# Nanobody design against a HigA family antidote protein

The target is a bacterial HigA family addiction module antidote protein.

Target sequence: MSRPPTHPGEYIEETLEELNMSARELSLVLGVPTNRITEIVRGRRGITADTALRIGRWLGTGPDVWMNLQKTWELRTAEQDHGADIERSVRPREVAEADSPVYGT

Starting nanobody, numbered sequentially rather than by an antibody scheme: EVQLVESGGGVVQPGGSLRLSCVASRIGYILGKAAWYRQTPGNQRDWLATIFKSGSQLYADSVKGRFTVSRDNAKNTVYLQMNSLRPEDTALYYCRDTKRDYWGQGTLVTVSS

All structures and binding outcomes here are computed predictions, and none has been measured.

## The CDR2 and CDR3 contacts

Trial 1 makes F52Y and K53H in the binder's CDR2. F52 packs on target Y11 and E14, while K53 grazes target E14 and E18. The variant is expected to be a far weaker binder than the start, which remains the working design. It has no reliable pose, so the cause is unclear, though losing a positive charge near two glutamates may matter.

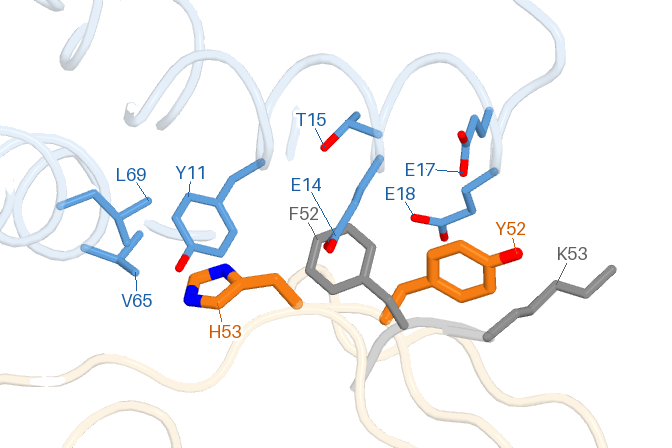
F52Y and K53H near target Y11, E14 and E18, with old side chains gray, new ones orange and target residues blue. In every panel, a dashed line is a polar contact in that particular model; the description keeps to bonds found in a majority of the models.

Trial 2 makes T98L and K99N in CDR3, where T98 brushes target L19 and K99 lies against target E18. Predicted affinity falls, and both substitutions are dropped. With no dependable pose, neither can be singled out.

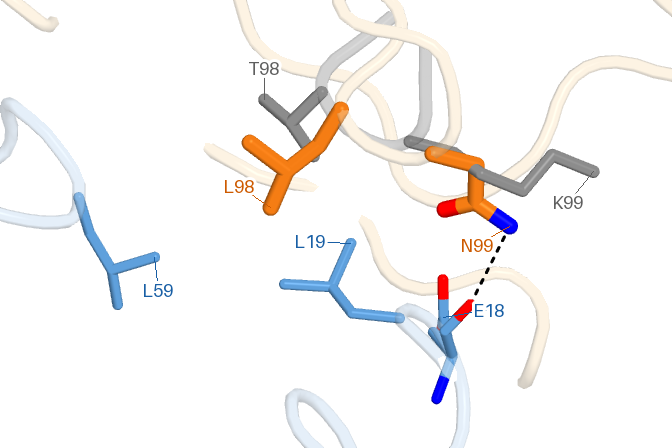
T98L and K99N near target E18, L19 and L59.

Trial 3 makes L58S, replacing a CDR2 leucine that packs on target Y11, V65, W66 and L69. This is predicted to be very harmful and is not kept. The pose is uncertain, but a small polar serine probably leaves this hydrophobic patch poorly covered.

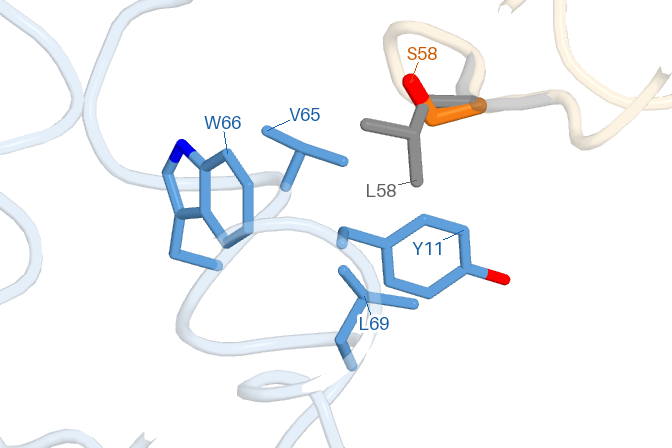
L58S laid onto the earlier design's pose, beside target Y11, V65, W66 and L69.

Trial 4 pairs S56R in CDR2 with R96S in CDR3. S56 rests on target Y11, and R96 only skims target L59. The pair comes out far ahead in the prediction and enters the working design. R56 still packs on Y11 and adds salt bridges to target E10 and E14, while S96 makes no lasting contact. A long cation reaching two acids is the likely source of the gain, although the substitutions are not tested apart here.

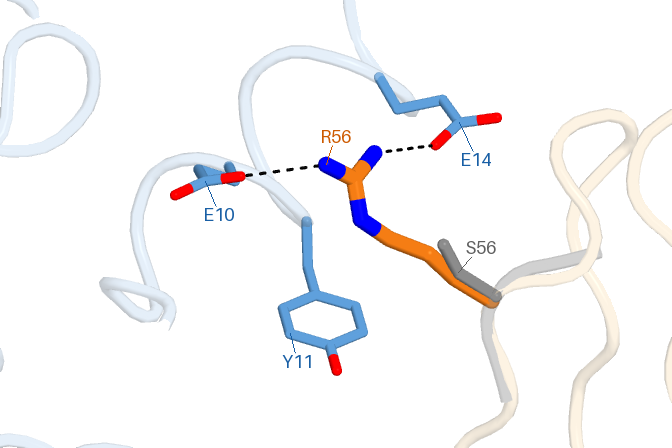
S56R beside target E10, Y11 and E14.

Trial 5 combines S54H and L58M. S54 hydrogen-bonds to target E14, including a backbone bond, and L58 covers the hydrophobic patch. The combination is predicted to impair binding and is set aside. H54 hardly reaches E14, and M58 keeps target Y11, V65 and W66 but loses L69. Either loss could contribute.

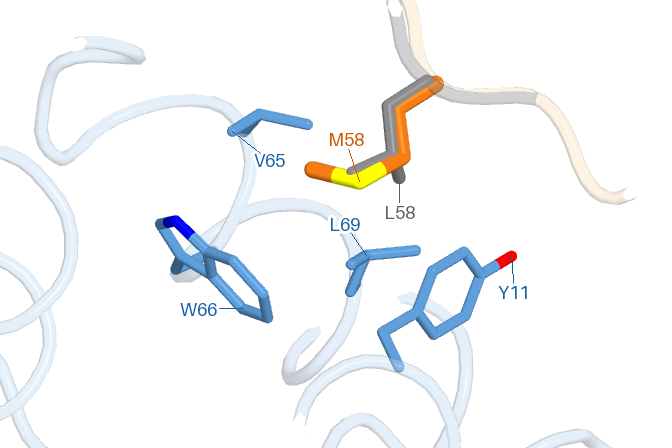
L58M against target Y11, V65, W66 and L69.

## Around target E14, T15 and E18

Trial 6 makes K33L in CDR1 and T98S in CDR3. K33 hydrogen-bonds to target T15 and has a backbone hydrogen bond with target E18, while T98 lightly touches target L19. The variant is expected to be a stronger binder and becomes the working design.

L33 gives up the T15 bond, keeps the backbone bond and packs on E18, while S98 stays marginal. Binder F52 now also packs on T15 and E18, and binder K53 gains a backbone bond with E18, though binder S54 loses its own with target E14. Closer packing along this target helix may outweigh the lost bonds.

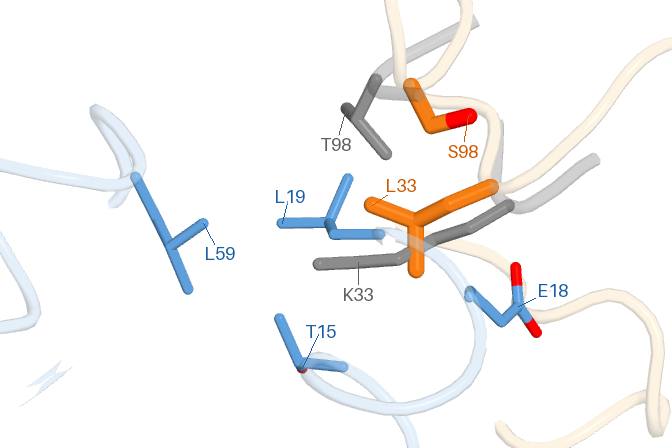
K33L and T98S near target T15, E18, L19 and L59.

Trial 7 makes G32D, at a CDR1 glycine that grazes target E18, together with L58M on the hydrophobic patch. Predicted affinity hardly moves, and the working design stays as it is. D32 puts a negative charge near E18, and M58 again misses target L69. Methionine thus appears tolerable, which casts some suspicion on S54H in trial 5.

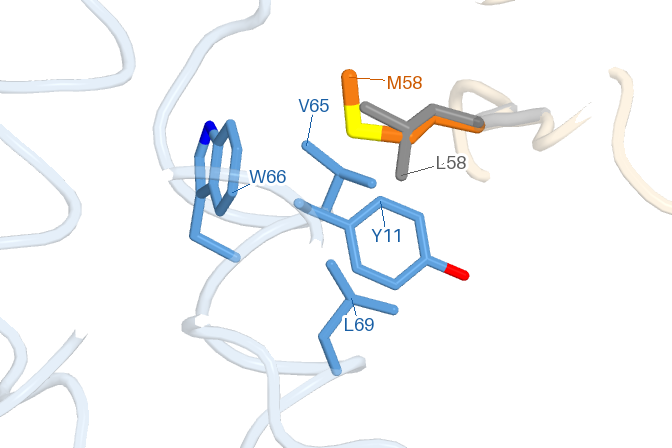
L58M beside target Y11, V65, W66 and L69.

Trial 8 makes F52I and R56W. F52 packs on target Y11, E14, T15 and E18, and R56 bridges target E10 and E14. The pair comes out far behind in the prediction and is discarded. I52 retains only E14 and E18, and binder L33 stops packing on E18. W56 packs on Y11 and E14 and hydrogen-bonds to E14, but cannot form salt bridges. Both the lost ring at 52 and the lost charge at 56 are plausible costs.

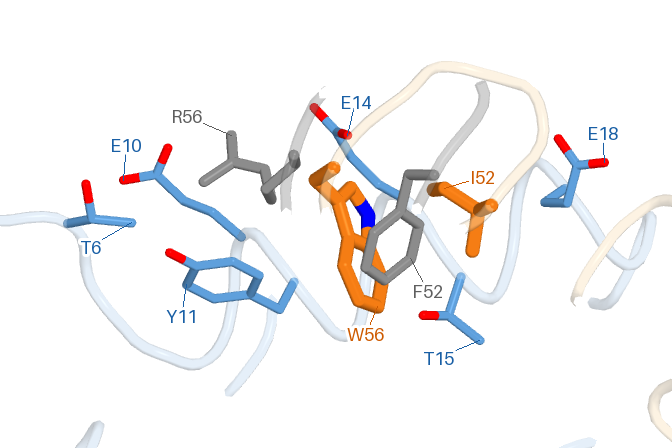
F52I and R56W near target E10, Y11, E14, T15 and E18.

Trial 9 tests F52Y alone, at the ring lying across target Y11, E14, T15 and E18. It is predicted to be harmless but no real gain, and is not adopted. Y52 adds a hydrogen bond to T15 and stops packing on E18, perhaps an even trade. This points toward K53H as the problem in trial 1, although the surrounding design has since changed.

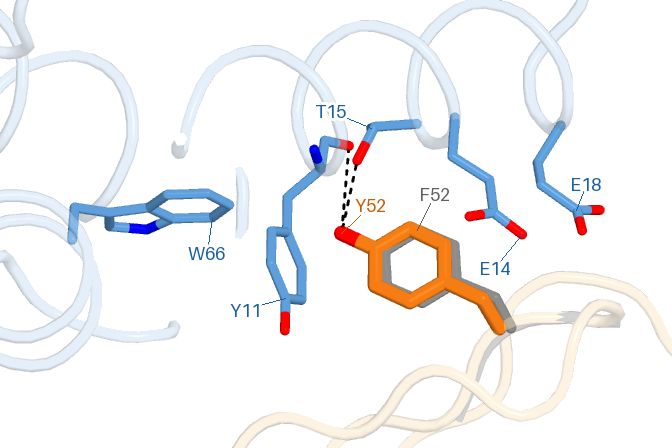
F52Y beside target Y11, E14, T15 and E18.

Trial 10 combines R56Y, at the arginine paired with target E10 and E14, and Y59I, at a CDR2 residue that just brushes target V65. Predicted affinity falls sharply, so neither is kept. Y56 hydrogen-bonds to E10 and packs on it and on target Y11, I59 remains peripheral, and binder L33 again loses its packing on target E18. As with tryptophan, a neutral ring seems a poor substitute for the salt bridges.

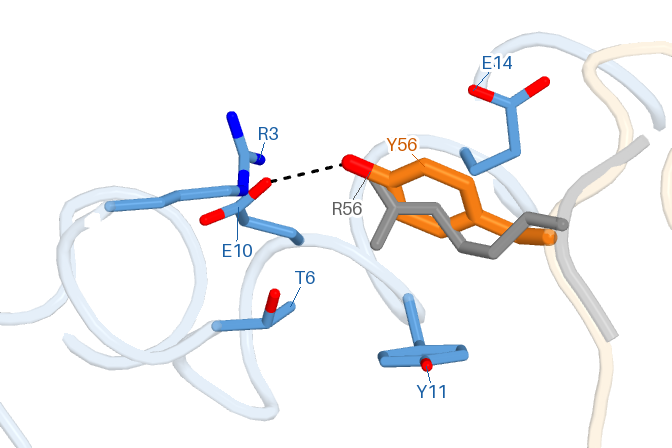
R56Y near target E10, Y11 and E14.

Trial 11 makes F52R and R56N, replacing the ring on the target helix and the arginine that bridges target E10 and E14. The variant is expected to be a much weaker binder and is rejected. No trustworthy pose emerges, but a positive charge at 52 apparently cannot make up for what is removed.

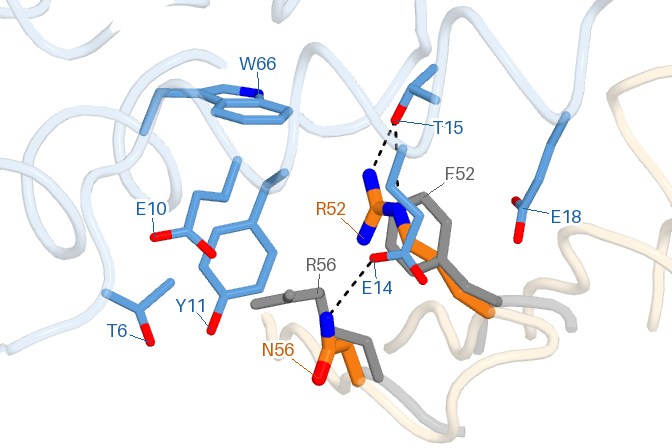
F52R and R56N near target E10, Y11, E14, T15 and E18.

## Target L59 and G60 and the neighbouring helix

Trial 12 makes S96R, restoring the starting residue where serine has no steady target contact. This is predicted to improve binding and is carried forward. R96 hydrogen-bonds to the backbone of target L59. In the binder's framework, Y37 gains a hydrogen bond to the backbone of target G60 and W47 packs on G60, while binder L33 reaches target L19. The long arginine probably helps seat this edge of the interface. The result also suggests that S56R supplied the gain in trial 4.

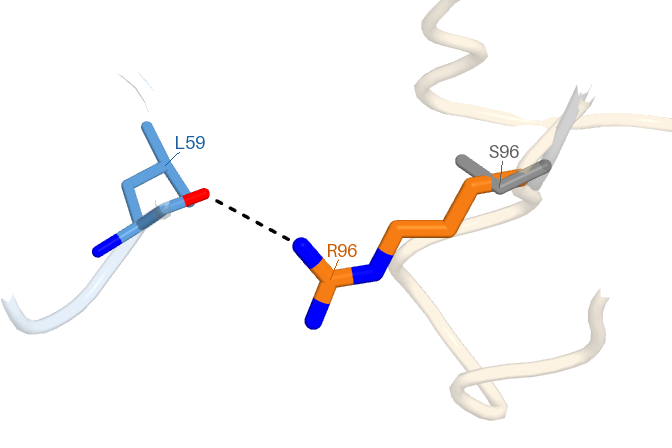
S96R beside target L59.

Trial 13 makes L33R, F52G and K99H. L33 packs on target E18 and L19, F52 spans the target helix from Y11 to E18, and K99 now only grazes E18 and L19. The set is predicted to be strongly harmful and is dropped. R33 forms a salt bridge with E18 and a hydrogen bond to target T15, H99 stays marginal, and G52 makes almost no contact. Losing the ring likely costs more than the new polar contacts return, though no substitution is isolated.

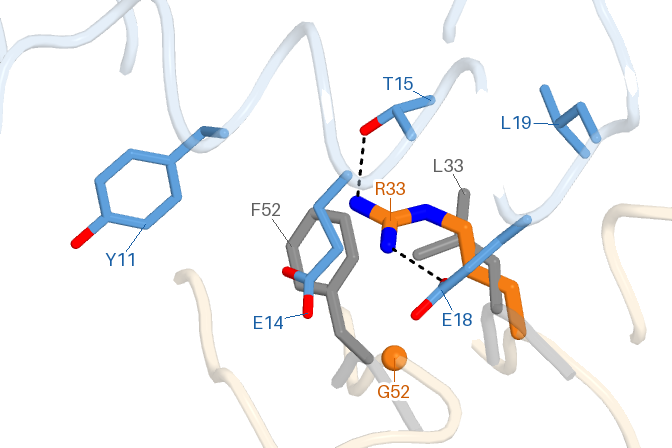
L33R and F52G near target Y11, E14, T15, E18 and L19.

Trial 14 makes L31I in CDR1 and R100Y in CDR3, where neither residue holds a steady target contact. Predicted binding is essentially unchanged, and the pair is not retained. The new side chains also make no lasting contact, which probably explains the lack of effect.

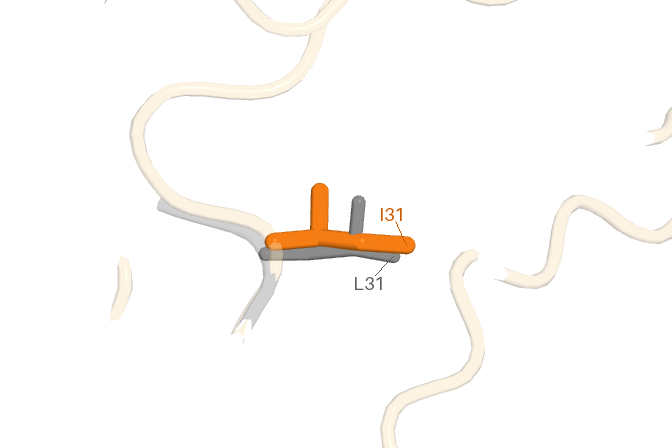
L31I, with no target residue close enough to be drawn.

Trial 15 combines F52Y, Q57T and S98I. F52 lies on target Y11, E14, T15 and E18, while Q57 brushes Y11 and S98 brushes target L19. The trio comes out ahead in the prediction and joins the working design.

Y52 hydrogen-bonds to T15 and the backbone of Y11, and packs on E14 and T15. T57 remains peripheral, and I98 lightly touches target L19 and L59. Binder K99 now packs on L19, while binder K53 stops packing on E18. Since F52Y alone was neutral earlier, the gain may depend on its companions or on the restored R96.

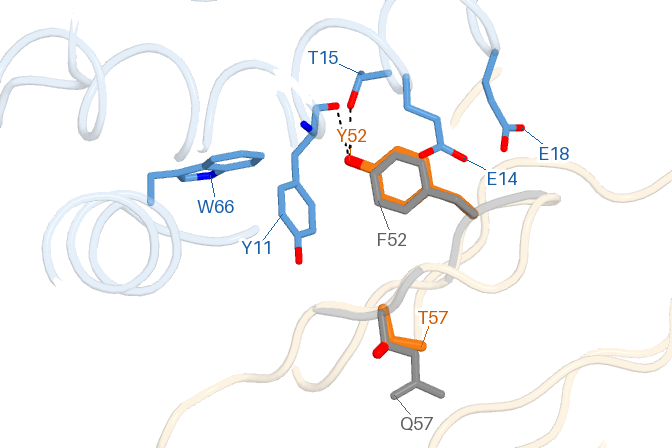
F52Y and Q57T near target Y11, E14, T15 and E18.

Trial 16 makes R96G and K99N. R96 bonds to the backbone of target L59, and K99 packs on target L19. The pair is predicted to impair binding and is left out. N99 still packs on L19, but G96 has no stable contact. Binder Y37 loses its hydrogen bonds to the backbone of target L59 and G60, and binder L33 loses its backbone bond with target E18. This fits an anchoring role for R96, though K99N, also present in trial 2, may share the blame.

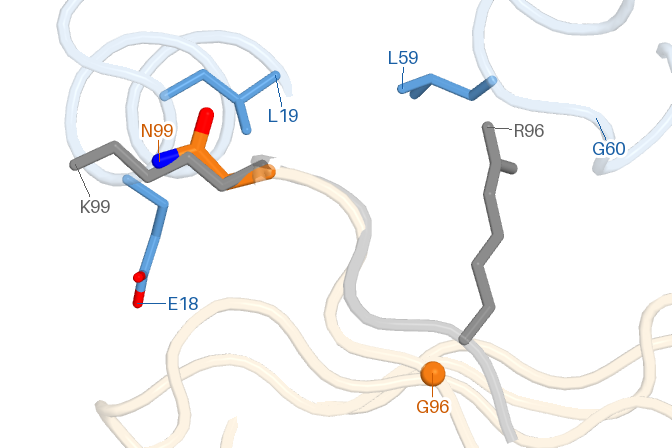
R96G and K99N near target E18, L19, L59 and G60.

Trial 17 makes S54Y, replacing a serine that hydrogen-bonds to target E14. Predicted affinity stays about level, and the working design keeps S54. Y54 only skims target E14 and E18, so the serine's bond seems dispensable in this design, perhaps because binder R56 also holds E14.

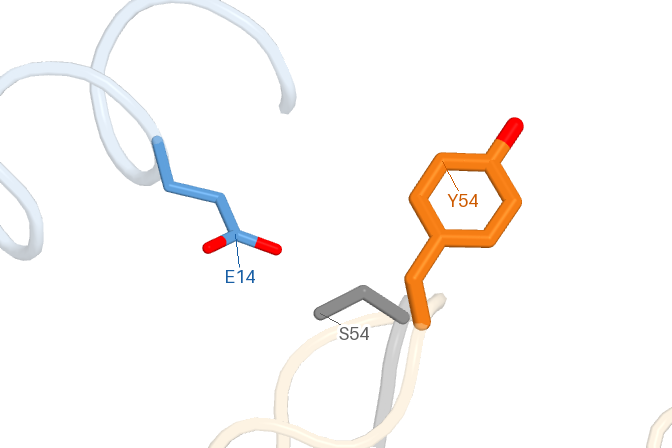
S54Y beside target E14.

## The final design

The best design overall comes from trial 15 and carries K33L, F52Y, S56R, Q57T and T98I relative to the start. It is expected to be a far stronger binder than the starting nanobody, and its interface is predicted with confidence.

Final sequence: EVQLVESGGGVVQPGGSLRLSCVASRIGYILGLAAWYRQTPGNQRDWLATIYKSGRTLYADSVKGRFTVSRDNAKNTVYLQMNSLRPEDTALYYCRDIKRDYWGQGTLVTVSS

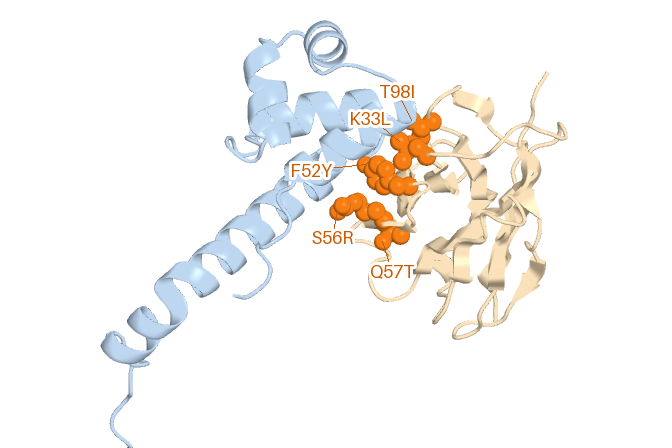
The final complex, with the target pale blue, the binder pale orange and side chains that differ from the start as orange spheres.

## What the target wants from a binder

Along the target helix bearing E10, Y11, E14, T15 and E18, the predictions favor an arginine at binder position 56 to pair with both E10 and E14. They also favor phenylalanine or tyrosine at 52, lying across the helix, and a leucine at 33 against target E18 and L19.

The target's hydrophobic patch of Y11, V65, W66 and L69 calls for a sizeable nonpolar side chain at binder position 58, with leucine covering it most fully and methionine apparently tolerated. At target L59 and G60, the predictions favor binder R96 bonding to the backbone, supported by framework Y37 and W47.

The clearest things to avoid are serine at 58, neutral residues at 56, nonaromatic residues at 52 and very short side chains at 96, although much of this evidence comes from combined substitutions. Replacing binder K53 or K99 is also suspect. Binder positions 31 and 100 appear to matter little, and 54 accepts tyrosine without a predicted cost.